# A nanobody against an archaeal DUF3368 protein

A single isoleucine on a target helix touches all three CDR loops of the starting nanobody. The target is a DUF3368 domain-containing protein from Archaea, possibly just one domain of it.

Target: METLIRRFENSENIDSKVLEEEIVFLAKNLEILRITGKISNDAFLDAGMIQGGLSIISNLLSQGLKTQDVKGQLKRLKDKSIVLGNSYPELDQLIESMR

Starting nanobody: QVQLQESGGGLVQPGGSLRLSCAASGRISSYDIYSWFRQAPGKEREFVAVAFGGLDSTFYADSVQGRFTVSRDDAKNTVYLQMNSLKPEDTAVYYCAILRPFSASPRYDYWGQGTQVTVSA

Predicted starting complex, target first:
């Protein structure tokens, strides 16, 4: 999760369509990891909340909000993804290996 | 599966205050993300505020920052929008919406019918 969010962290112009594609990738692969038992249900739920936050940001950008208007919230999601990585250290690598 | 009902709209003078409520019924989770949107006559619907469920965080459109406060009461499945220092440009129909965080779609799945807010001298 952290790796995905870092791709957008320093962008001055986040393309909402590119962010949406990453959200779809994330949702699909979290479900696969849960169904195949690679992650716990608790890990799935916690990651799902961060995914939900990214979905809000994507929606806001598509409605014409500027990247600078959502950067604070994006940073908060990144910080939560770091905390998530402390609880589930293999999660980020598991997600990124699905590319 | 989910129904949303807004209330608390009305007519108010500039500088006045209103408190909107959005009562949710049906299958509701504490992880659901509540948002307020508004639509003025002849304009596109625009974002107002969001209350993240499990993230314990809020976010506001620049036009309402510092004047509006969103809050939740999960025991009542209700979200509130406290609107202070109202201006004529805040005149709109206000909608409550829910996004489910576990969906692959980054779309709001459920919308209320809206409540009218009119700010007029």
């Amino acid at each position: 999760m952290e790796t995905l969010i870092r791709r957008f962290e320093n962008s001055e112009n986040i393309d909402s369509k590119v962010l949406e594609e990453e959200i779809v990738f994330l949702a699909k692969n979290l479900e696969i990891l849960r169904i195949t038992g690679k992650i716990s249900n608790d890990a799935f739920l916690d990651a799902g909340m961060i995914q939900g936050g990214l979905s809000i940001i994507s929606n806001l950008l598509s409605q014409g909000l500027k990247t600078q208007d959502v950067k604070g919230q994006l940073k908060r999601l990144k910080d939560k993804s770091i905390v998530l990585g402390n609880s589930y250290p293999e999660l980020d690598q598991l997600i990124e290996s699905m590319r | 599966q989910v129904q949303l009902q807004e209330s608390g709209g009305g007519l108010v003078q500039p500088g006045g205050s209103l408190r909107l409520s959005c009562a949710a019924s049906g299958r509701i989770s504490s992880y659901d993300i509540y948002s307020w949107f508004r639509q003025a006559p002849g304009k596109e619907r625009e974002f107002v505020a969001v209350a993240f469920g499990g993230l314990d965080s809020t976010f506001y459109a620049d036009s309402v920052q510092g004047r509006f406060t969103v809050s939740r009461d999960d025991a009542k499945n209700t979200v509130y929008l406290q609107m202070n220092s109202l201006k004529p440009e805040d005149t709109a129909v206000y909608y409550c919406a829910i996004l489910r965080p576990f969906s692959a779609s980054p779309r709001y799945d459920y919308w209320g019918q809206g409540t009218q807010v009119t700010v007029s001298a």

Numbering is sequential along each chain, making that isoleucine the target's I56. All structures and binding effects here are computed estimates that only experiments could confirm.

## CDR1 and CDR3 along the target's helices

The first candidate, Y31R, replaces a CDR1 tyrosine that rests on target M49. Against the starting design, it loses on predicted affinity. No reliable bound model emerges, so the cause is unclear, and tyrosine stays.

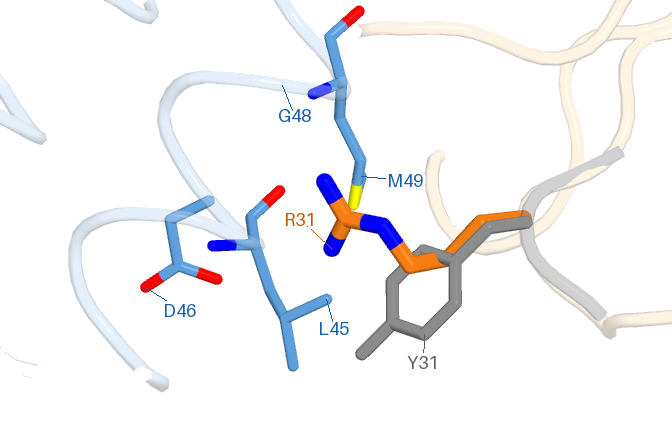
Y31R, overlaid on the earlier pose near target L45, D46 and M49, with the old side chain gray, the new one orange and target residues blue. The close-ups each come from a single predicted structure, whose polar contacts are dashed; the description keeps to bonds found in a majority of the models.

P106V changes a CDR3 proline that contacts target E20 and S55 and hydrogen-bonds through the backbone to N59. Carrying it, the modelled complex appears more stable. Valine keeps those contacts and adds target I23 and S58, suggesting that its branched side chain fills the space better. It is carried forward.

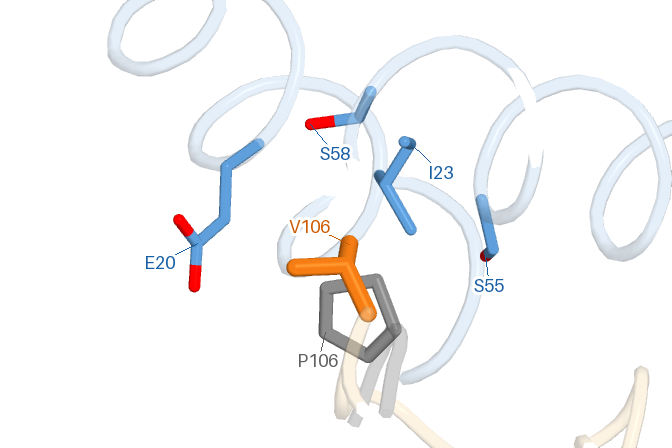
P106V beside target E20, I23, S55 and S58.

L99H alters a CDR3 leucine lying against target S55 and I56. Predicted binding is much higher, and H99 is kept. Histidine touches the same two residues, while binder V50 loses contact with I56. A flat, polar ring may suit this partly polar surface, but the contacts do not explain the gain.

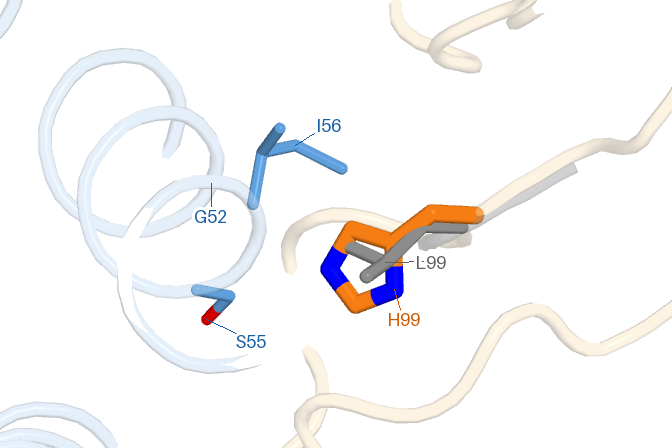
L99H beside target G52, S55 and I56.

L55P+Y108H changes a CDR2 leucine on target M49 and K80, and a CDR3 tyrosine on target I56 and N59. Following these mutations, the binder is expected to bind far more weakly, with no dependable pose. Proline constrains the backbone and histidine offers a smaller ring; either could be responsible.

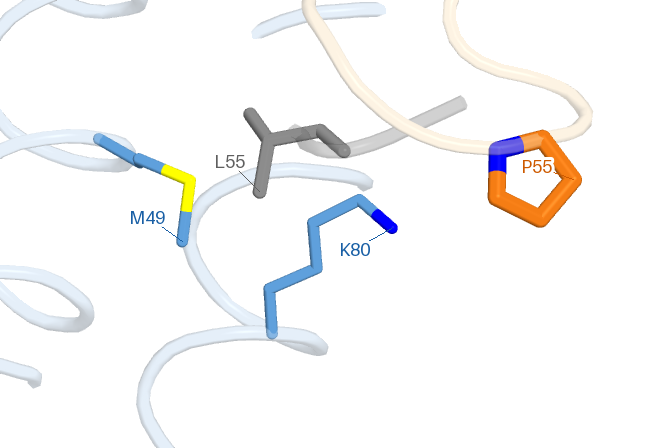
L55P, overlaid on the earlier pose near target M49 and K80.

H99F+V106P replaces the histidine on target S55 and I56 and the valine on target E20, I23, S55 and S58. Against the best design so far, it loses heavily on predicted affinity, and its placement is uncertain. The pair removes two residues that each brought a gain, so phenylalanine cannot be judged separately.

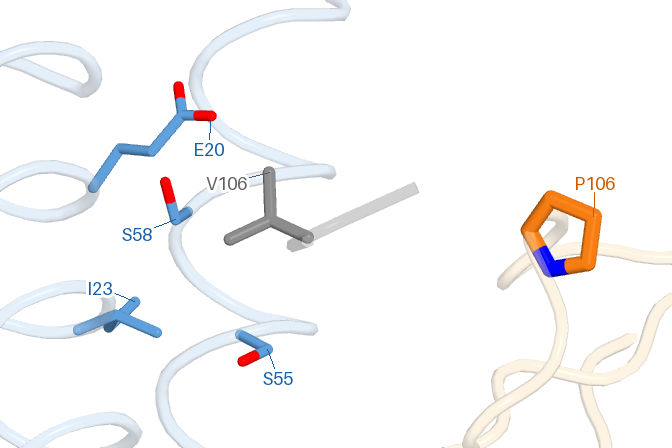
V106P, overlaid on the earlier pose near target E20, I23, S55 and S58.

## The patch around target L45 and M49

Y31R+F102L changes the CDR1 tyrosine, now on target L45 and M49, and a CDR3 phenylalanine on target F44, L45 and G48. With both, the computed complex appears more stable, and both are retained.

R31 lies on L45 and M49, hydrogen-bonds to the L45 backbone and forms a salt bridge with target D46. L102 keeps F44 and G48 and gains a backbone hydrogen bond to target Q51. Binder P101 also meets target G52, while binder A104 loosens from target V24. The smaller leucine may leave arginine room at L45, but neither mutation earns separate credit, especially as Y31R alone fared worse in the starting design.

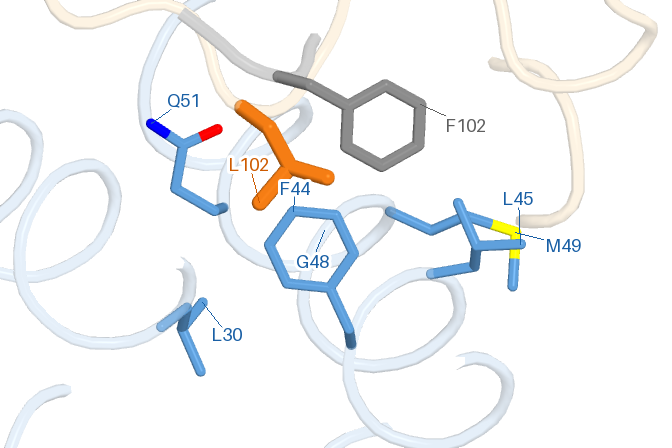
F102L beside target F44, L45, G48 and Q51.

## CDR2 and CDR3 around the central helix

F52I replaces a CDR2 phenylalanine that covers target G53, I56 and Q73. Predicted binding is lower, so phenylalanine remains. Isoleucine only grazes target M49, G53 and Q73 and leaves I56. New contacts from binder S57 to Q73 and binder P101 to M49 apparently cannot replace a broad ring over glycine's exposed backbone.

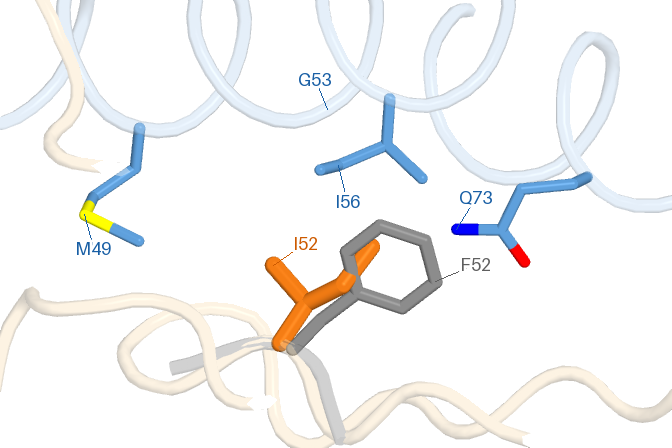
F52I beside target M49, G53, I56 and Q73.

V106L lengthens the CDR3 valine, which now touches target E20, I23, S55, S58 and N59. The resulting binder is predicted to bind much more weakly and has no convincing pose. Leucine is one carbon larger and branches farther out, so it may overfill this spot.

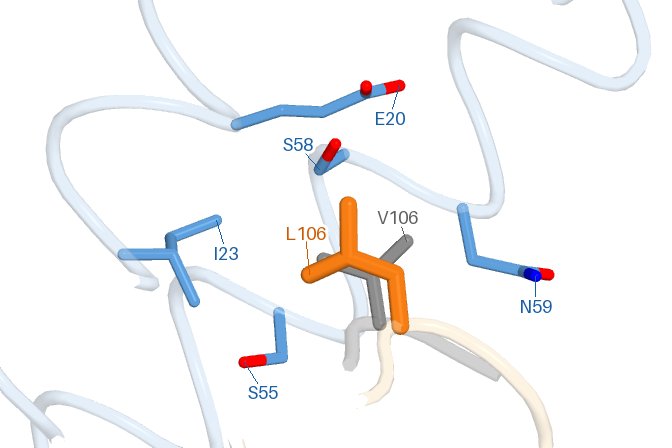
V106L beside target E20, I23, S55, S58 and N59.

L102R replaces the leucine that contacts target F44 and G48 and hydrogen-bonds to Q51. This candidate falls far behind the best design so far in predicted affinity. Arginine touches target F44 and L45 but loses G48 and the Q51 bond. Binder P101 takes up that bond and trades target G52 for M49, while binder H99 reaches G52. A long, charged side chain probably suits this nonpolar patch poorly and disturbs the loop.

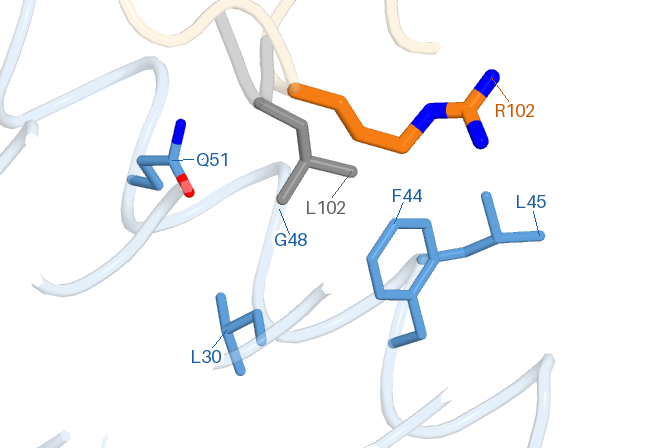
L102R beside target F44, L45, G48 and Q51.

I33W+P101L changes a CDR1 isoleucine on target G52 and I56, and the CDR3 proline also on G52. Carrying the pair, the complex is computed to be far less stable, without a trustworthy pose. Both replacements are bulkier and may crowd the helix, though their effects cannot be separated.

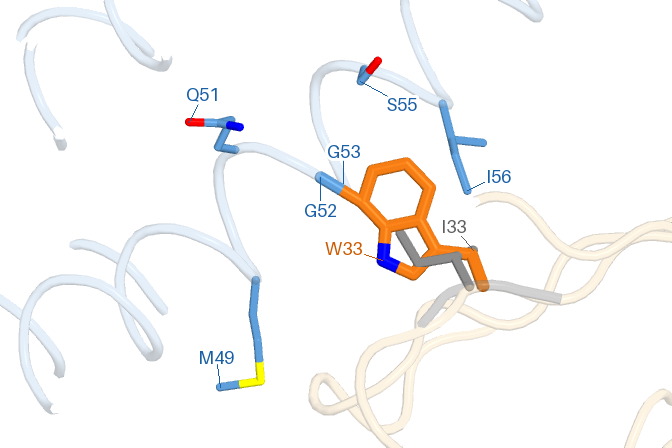
I33W beside target G52, G53, S55 and I56.

L55E+F59Y changes two CDR2 residues: the leucine on target M49 and K80, and a phenylalanine on target L60, L65, D69 and Q73. Predicted binding is much lower, and the binder cannot be placed reliably. Glutamate could in principle pair with K80, but both mutations add polar groups beside nonpolar residues, which may be costly.

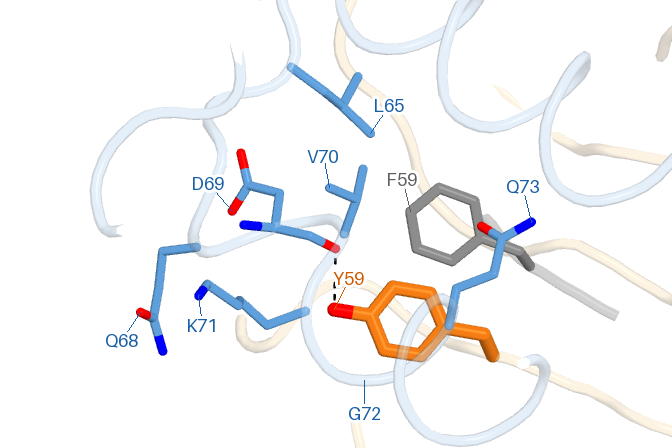
F59Y beside target L65, D69, V70 and Q73.

## CDR3 from target S55 to its neighboring helices

H99L+V106P restores two starting residues, replacing the histidine on target S55 and I56 and the valine spanning target E20, I23, S55, S58 and N59. The binder is then expected to bind far more weakly. Leucine keeps histidine's partners, but proline loses packing against S58 and N59, and binder P101 leaves target G52. The loop seems to fit less closely.

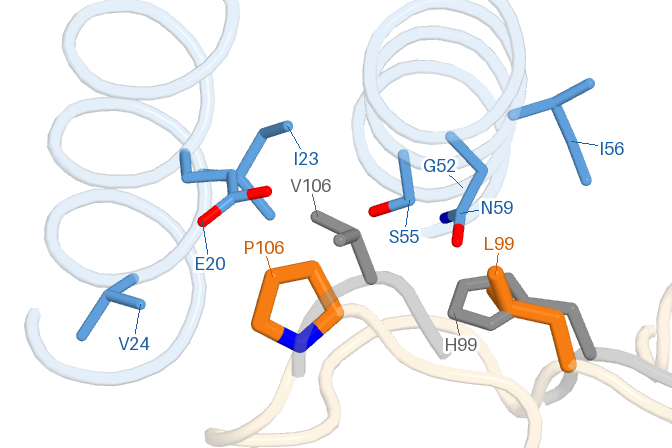
H99L+V106P beside target E20, I23, S55, I56 and N59.

V106P alone removes that same valine and leaves H99 in place. Against the best design so far, it loses on predicted affinity. Proline retains the backbone bond to target N59 but misses target I23 and S58, the contacts valine originally added. The loss is smaller than with H99L included, which suggests that histidine still contributes in its own right.

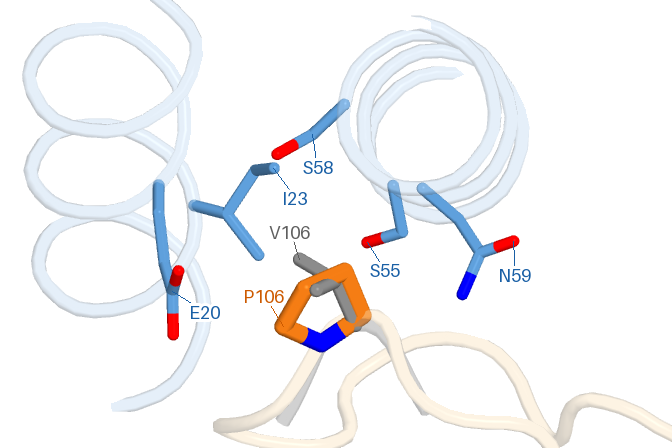
V106P beside target E20, I23, S55, S58 and N59.

H99S+V106L shrinks the residue on target S55 and I56 and enlarges the one between target I23 and S58. With these mutations, the modelled complex appears far less stable and has no well-defined pose. V106L already causes a large drop alone, so this says little about serine.

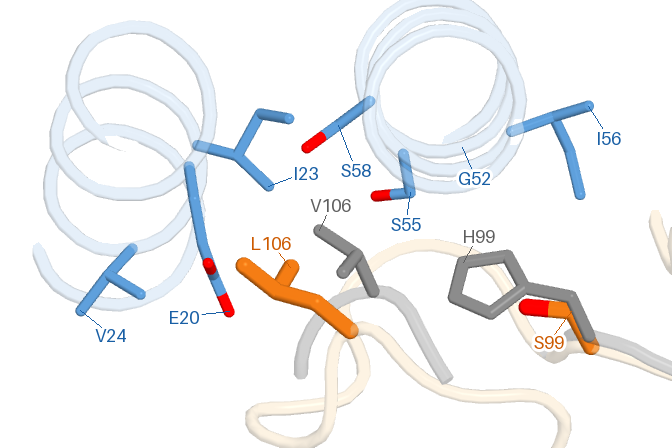
H99S+V106L beside target E20, I23, S55, I56 and S58.

I33R+L102V replaces the isoleucine on target G52 and I56 and the leucine on target F44, G48 and Q51. Predicted binding is much lower, again without a credible pose. Arginine may bury a charge against I56, or valine may fall short of F44; the pair does not tell us which.

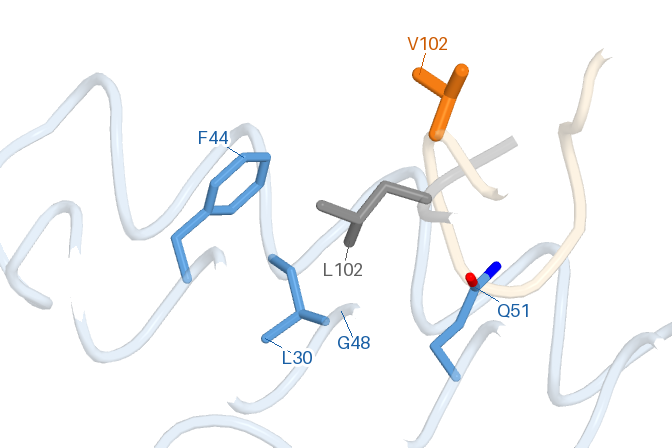
L102V, overlaid on the earlier pose near target F44, G48 and Q51.

S103R+A104M changes a CDR3 serine with a backbone hydrogen bond to target Q51, and an alanine that just brushes target V24 and A27. Following these mutations, the binder is predicted to bind more strongly, and both are kept. R103 preserves the backbone bond, while M104 settles against target V24, A27 and K28. That added nonpolar contact is a plausible cause, although neither mutation is tested alone.

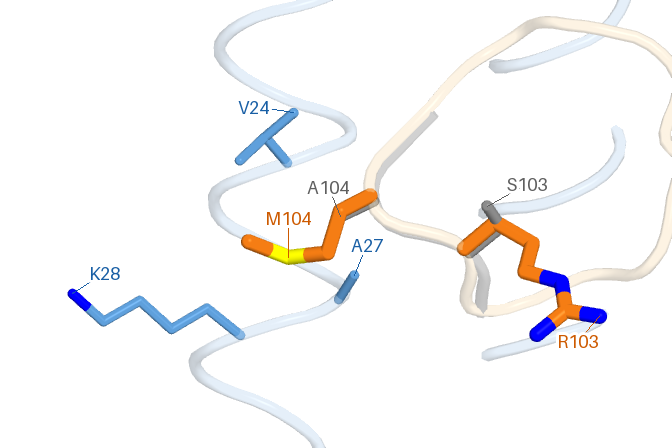
S103R+A104M beside target V24, A27 and K28.

## What this target wants from a binder

The best design overall carries Y31R+L99H+F102L+S103R+A104M+P106V. Its interface is modelled with confidence, and its predicted binding is far better than the starting design's.

Final nanobody: QVQLQESGGGLVQPGGSLRLSCAASGRISSRDIYSWFRQAPGKEREFVAVAFGGLDSTFYADSVQGRFTVSRDDAKNTVYLQMNSLKPEDTAVYYCAIHRPLRMSVRYDYWGQGTQVTVSA

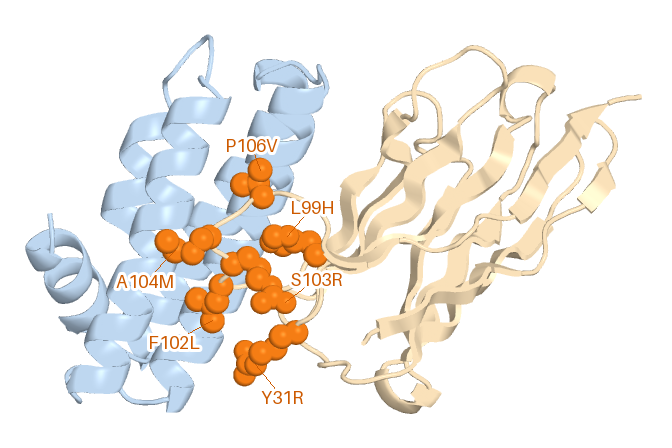
The whole final complex, with the target pale blue, the binder pale orange and side chains that differ from the start as orange spheres.

The predictions favor close coverage of the helix bearing target I56. The clearest preferences are binder H99 over target S55 and I56, a compact, branched V106 between target I23 and S58, and an aromatic F52 over target G53. Binder I33, L55, F59, P101 and Y108 complete the packing, though they are only ever changed in pairs.

Around this core, the predictions favor binder R31 reaching target D46, together with a nonpolar L102 on target F44. They also favor R103 together with a long, nonpolar M104 against target V24, A27 and K28. Backbone hydrogen bonds tie CDR3 to target Q51 and N59.

The models argue against proline or leucine at binder position 106, a return to leucine at 99, isoleucine at 52 and arginine at 102. Pairs that add bulk over target G52 or polarity to the CDR2 contacts also fare poorly. Throughout, the favored side chains fit closely over the target's small residues, and the one modelled salt bridge shows where a charge can find a partner.